# Nanobody substitutions against a dinitrogenase cofactor biosynthesis domain

The target was the dinitrogenase iron-molybdenum cofactor biosynthesis domain-containing protein from Piscirickettsiaceae.

Target sequence: MKIAFSSPNGKTLAGHAGKCPGFVVMEVKEGDVTSSLRVKLAKDQVFSQLAGPLSALPEHPLQGIDKLVTKGCGEGLVRRLASDGIEVIVTDVDTPEAFMETLTKV

Starting nanobody, numbered sequentially along the chain: EVQLVESGGGLVQPGGSLTLSCAASGSISFIIVMAWYRQAPGKKRELVAGIANLRNTKYADSVKGRFTISRDNAKNSVYLQMNSLRAEDTAVYYCAVGTLGNPDGYHWGQGTLVTVSS

The predicted pose of the binder on its target:
Amino acid sequence: MKIAFSSPNGKTLAGHAGKCPGFVVMEVKEGDVTSSLRVKLAKDQVFSQLAGPLSALPEHPLQGIDKLVTKGCGEGLVRRLASDGIEVIVTDVDTPEAFMETLTKV
Amino acid sequence: EVQLVESGGGLVQPGGSLTLSCAASGSISFIIVMAWYRQAPGKKRELVAGIANLRNTKYADSVKGRFTISRDNAKNSVYLQMNSLRAEDTAVYYCAVGTLGNPDGYHWGQGTLVTVSS
């Protein structure tokens, strides 16, 4: 499973996922984070600049993610990402690490 | 408002099996944890099993190896497979759901009675 976090600084969650130029992408296997990488989007790769679904783009850096976590996301982007099987999660949690703790803690 | 509907409780002989089901519906924000609790007469409510969104599980020591928790995220449902039931498993079983929008508490079902009678 791959989870992308809106995080231009690579440390804290940000809002405005549609205009966000930077993400942290974590790969998760059996409840454990197996990798964590910073991903920057070119200006023409920012979601607000795209027409159509992410799966229709040949080389988008966020292809293959299962979830997008952000402090804010427009409903249009939520629906567009949902059409690609990407669940958008809006949260007030401050960091990717704190959010991951909520997903694994019982 | 979140609504939880438990089913599958009933009377069963020692050594028997039951499957409890709970479906969450209504105005549901993101579900982070689903769990089963139980309360026997005169006892405090206790955790039986919990399952996180990423399917990490926790079991009470008294049920390990006998009970299995699972969840279906598409149906917002949690299940408890109870095998090798014992008289001490007799209790009201409650479904509990933790959401991202309410991180300090659970939403609770009304409970389903499980009676294990020899």

All structures and outcomes here were predicted, and none came from a measurement.

## CDR2 and its surroundings

L54I was predicted to diminish binding greatly. In the parent, CDR2 residue L54 lay against target M1, L103 and T104 and shared a backbone hydrogen bond with L103. The mutant could not be placed reliably on the target. Isoleucine is as large as leucine but branches nearer the backbone, so shape probably mattered.

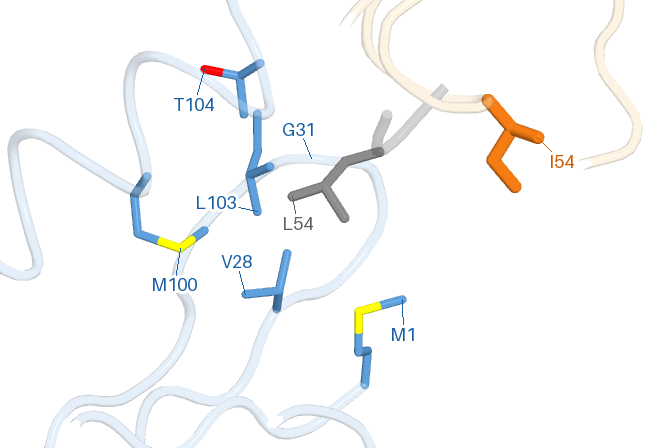
L54I overlaid on the parent's pose, with the old side chain gray, the new one orange, and target residues including M1, L103 and T104 blue. Each close-up shows one of several predicted models, with close polar atoms joined by dashes; a bond that most other predictions lack is treated as absent in the text.

G50Y made the nanobody far less likely to bind, by the model. G50 in CDR2 had only grazed target V106, and with tyrosine no dependable complex emerged. The site may have lacked room for a ring.

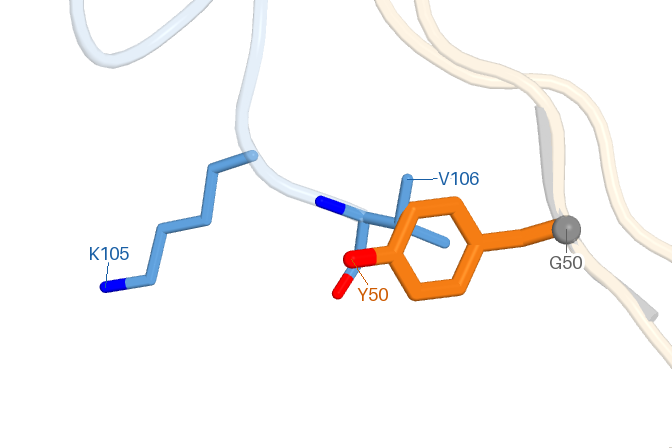
G50Y on the parent's pose, beside target K105 and V106.

A52S+N53E+N56R left predicted binding essentially unchanged. These CDR2 positions kept their contacts with target L103 and T104. S52 and R56 added hydrogen bonds to the backbones of target L103 and G31, respectively, while E53 formed a salt bridge with target K67, and R56 with target D32. The cost of stripping water from these polar groups may have offset the new bonds.

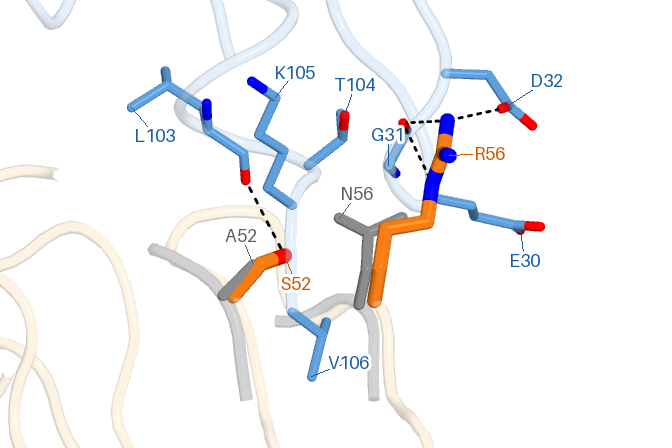
N56R and A52S near target G31, D32, L103 and T104.

With G50H, predicted binding was sharply reduced. Glycine's faint contact with target V106 gave way to an uncertain binding mode. Histidine, like tyrosine, probably crowded a position that had held no side chain.

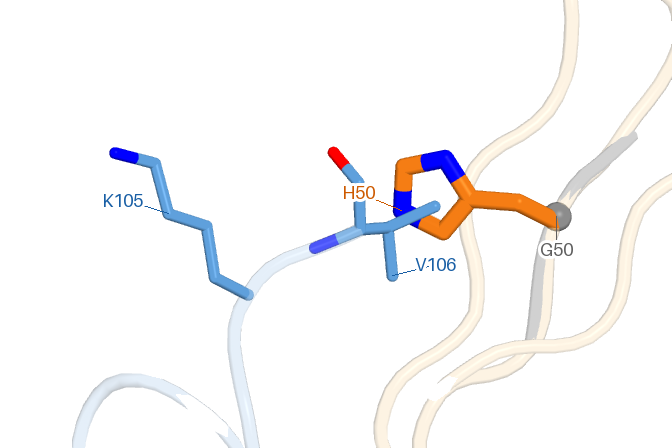
G50H on the parent's pose, beside target K105 and V106.

The N56K mutant was about as likely to bind as the parent, by the model. K56 kept asparagine's contact with target T104 and added a salt bridge to target D32, and both it and binder L54 rested against target G31. Pairing a charge with D32 again brought no evident benefit.

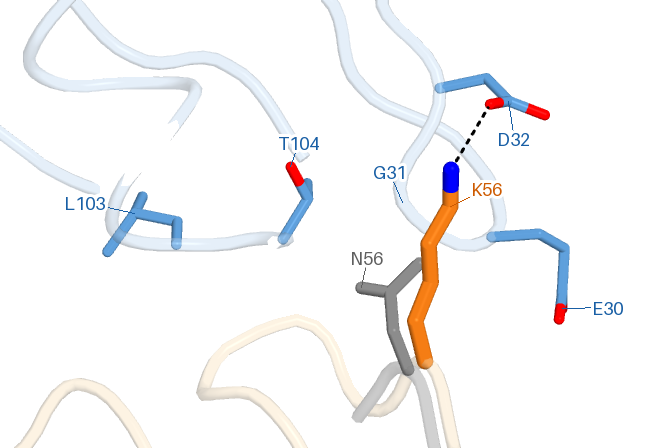
N56K near target G31, D32 and T104.

F30P+G50L+K58F was predicted to bind far more weakly. In the parent, F30 in CDR1 had covered target E87, I89 and L103, while K58 and, marginally, G50 met target V106. No reliable complex was found. Proline's backbone constraint, bulk at position 50 or the ring at 58 could each have contributed.

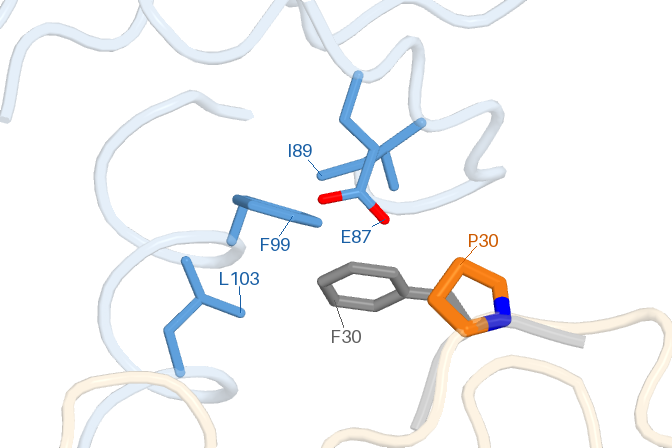
F30P on the parent's pose, with target E87, I89, F99 and L103.

L54V strongly reduced predicted binding. Leucine's contacts with target M1, L103 and T104 were replaced by no trustworthy arrangement. Valine shares isoleucine's early branching, which reinforced the inference that this patch suited leucine's shape and reach.

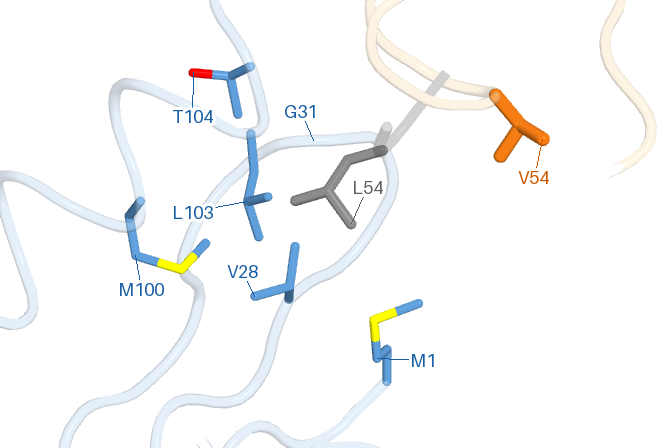
L54V on the parent's pose, among target M1, V28, L103 and T104.

F30K+N56T+K58Y was much less likely to bind, by the model. It altered the residues touching target E87, I89 and L103 (F30), T104 (N56) and V106 (K58), and no convincing pose remained. Lysine may have suited the largely nonpolar patch poorly, although the three effects could not be separated.

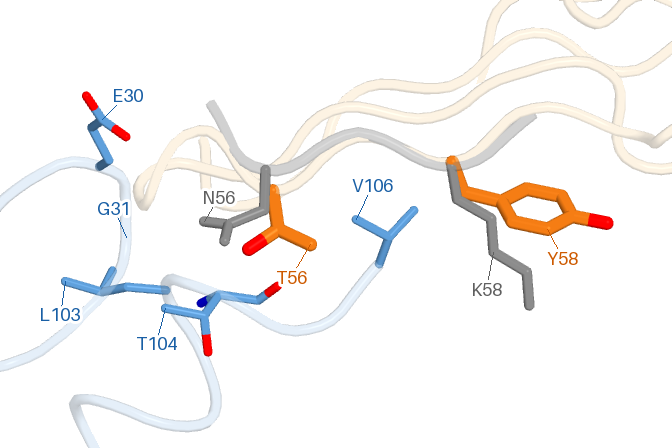
K58Y and N56T on the parent's pose, near target G31, T104 and V106.

N53Y was predicted to boost binding. Y53 retained asparagine's packing and backbone hydrogen bond with target L103 and also leaned on target K67. An aromatic ring can cover the hydrocarbon stem of a lysine, which may have been worth more than the salt bridge E53 had made. This mutant replaced the starting design as the parent.

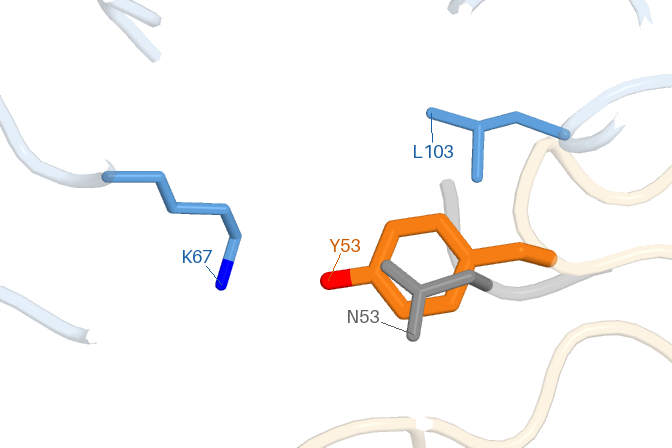
N53Y with target K67 and L103.

## CDR3 and CDR1

G101K improved predicted binding. Neither glycine nor lysine at this CDR3 position held a lasting contact with the target, so the contacts did not explain the gain. K101 was carried forward alongside Y53.

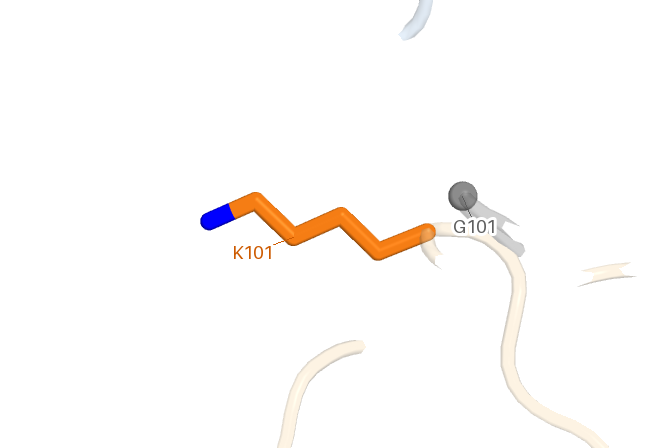
G101K, with no target residue near enough to draw.

After P103R, predicted binding was about the same. The CDR3 proline had made no persistent contact, whereas arginine formed a salt bridge with target D92. As at binder position 56, a new charge pair was not enough, and the parent was retained.

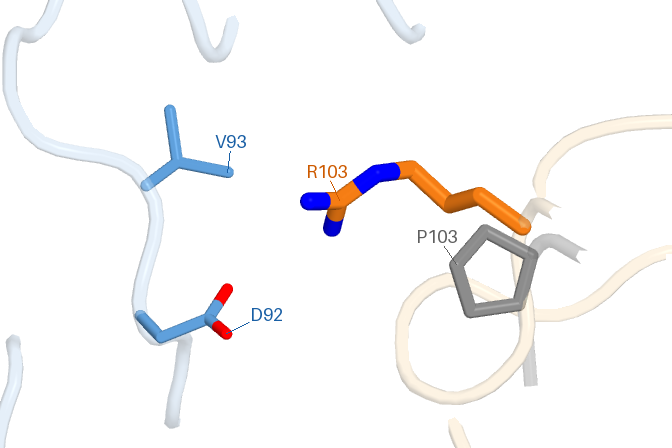
P103R near target D92 and V93.

F30L+G98K+P103R was predicted to bind more tightly. L30 only skimmed target E87, I89 and L103, where phenylalanine had packed. Position 98 in CDR3 had no stable contact before or after, and R103 again paired with target D92. Elsewhere, binder I32 and L100 settled against target T102. Since P103R alone had been neutral, the gain probably required F30L or G98K, perhaps through this repacking. All three substitutions entered the parent.

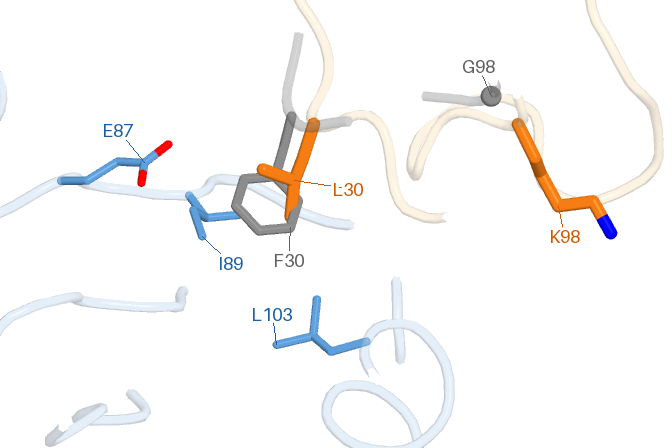
F30L and G98K, with target E87, I89 and L103.

## The base of CDR2 and the neighboring loops

I51W was predicted to diminish binding severely. Both side chains at this CDR2 position merely brushed target V106, but the nanobody shifted. Binder Y53 lost its packing on target L103 and a hydrogen bond it had made to target K67, and binder I32 moved from target T102 to L103. A new hydrogen bond from binder S29 to target E87 and a contact from binder L30 to target M1 did not compensate. The bulky ring may have distorted the loop's support.

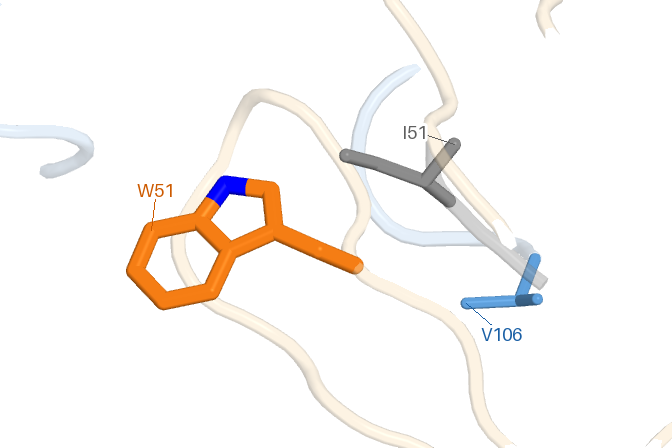
I51W beside target V106.

I51V left predicted binding effectively unchanged. Valine touched target V106 as lightly as isoleucine had, and a similar branched, nonpolar residue plausibly preserved the local structure. The parent kept I51.

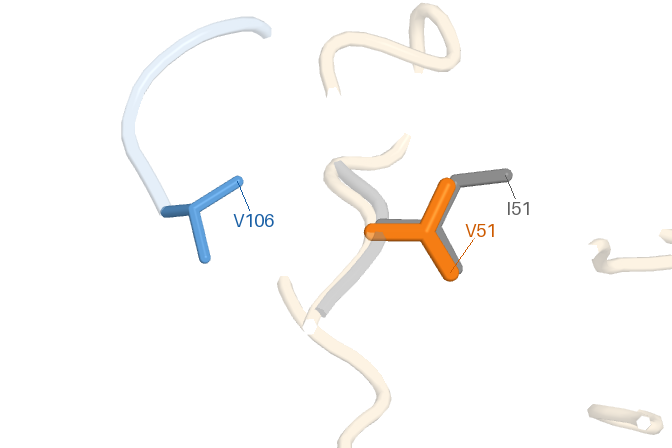
I51V beside target V106.

L30N+I32Y+N56S was far less likely to bind, by the model. The parent's L30 had lightly touched target E87, I89 and L103, while I32 met target T102 and N56 met target T104. The mutant's placement was unresolved. Added polarity or bulk in CDR1 was a possible cause, but no substitution was tested alone.

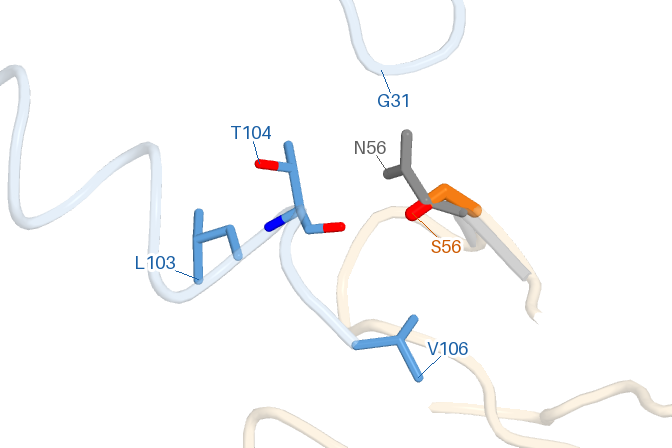
N56S on the parent's pose, near target G31, L103 and T104.

I51D was predicted to bind much more weakly. The marginal contact with target V106 persisted, and binder N56 gained a hydrogen bond to the backbone of target T104, but binder L100 lost contact with target T102. Together with the tryptophan and valine mutants, this suggested a structural role for a modest hydrophobic residue at position 51.

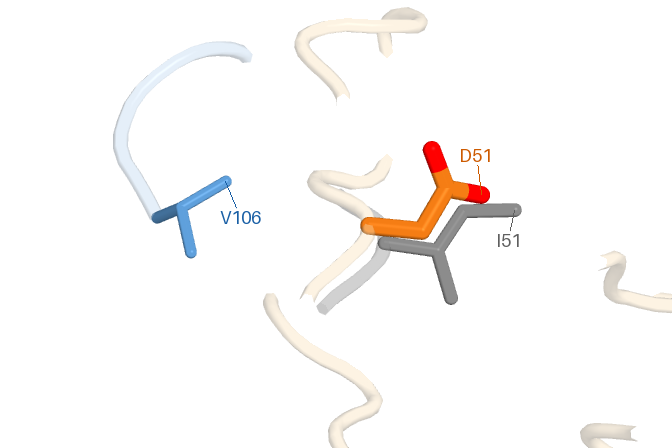
I51D beside target V106.

## The whole interface

The best design carried F30L+N53Y+G98K+G101K+P103R. It was predicted to bind far more tightly than the starting nanobody, with a confidently modelled interface.

Final sequence: EVQLVESGGGLVQPGGSLTLSCAASGSISLIIVMAWYRQAPGKKRELVAGIAYLRNTKYADSVKGRFTISRDNAKNSVYLQMNSLRAEDTAVYYCAVKTLKNRDGYHWGQGTLVTVSS

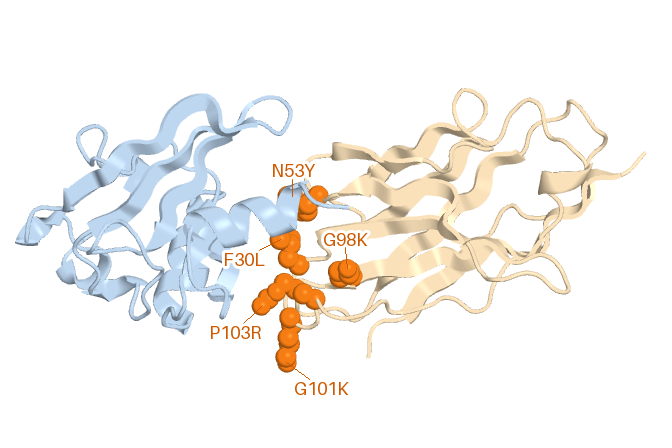
The final complex, with the target pale blue, the binder pale orange, and side chains that differ from the start as orange spheres.

The predictions favored a binder that gripped the target's C-terminal stretch, F99 to V106, chiefly through CDR2. Tyrosine at binder position 53 engaged target K67, leucine at 54 fitted against target V28, G31, L103 and T104, and both made backbone hydrogen bonds to L103. Binder A52 and N56 flanked target T104, while binder V33 and K58 covered target V106. The binder's nonpolar I32 and L100 met target T102, with L100 also reaching target F99. Lysine at binder position 101 was favored without a steady contact, whereas L30, K98 and R103 were favored as a group.

The predictions disfavored β-branched residues at binder position 54, rings in place of G50, and tryptophan or aspartate at 51, where isoleucine or valine served. Added salt bridges to target D32, K67 or D92 were tolerated but did not by themselves improve predicted binding, so well-fitting side chains along the C-terminal helix appeared to be the better priority.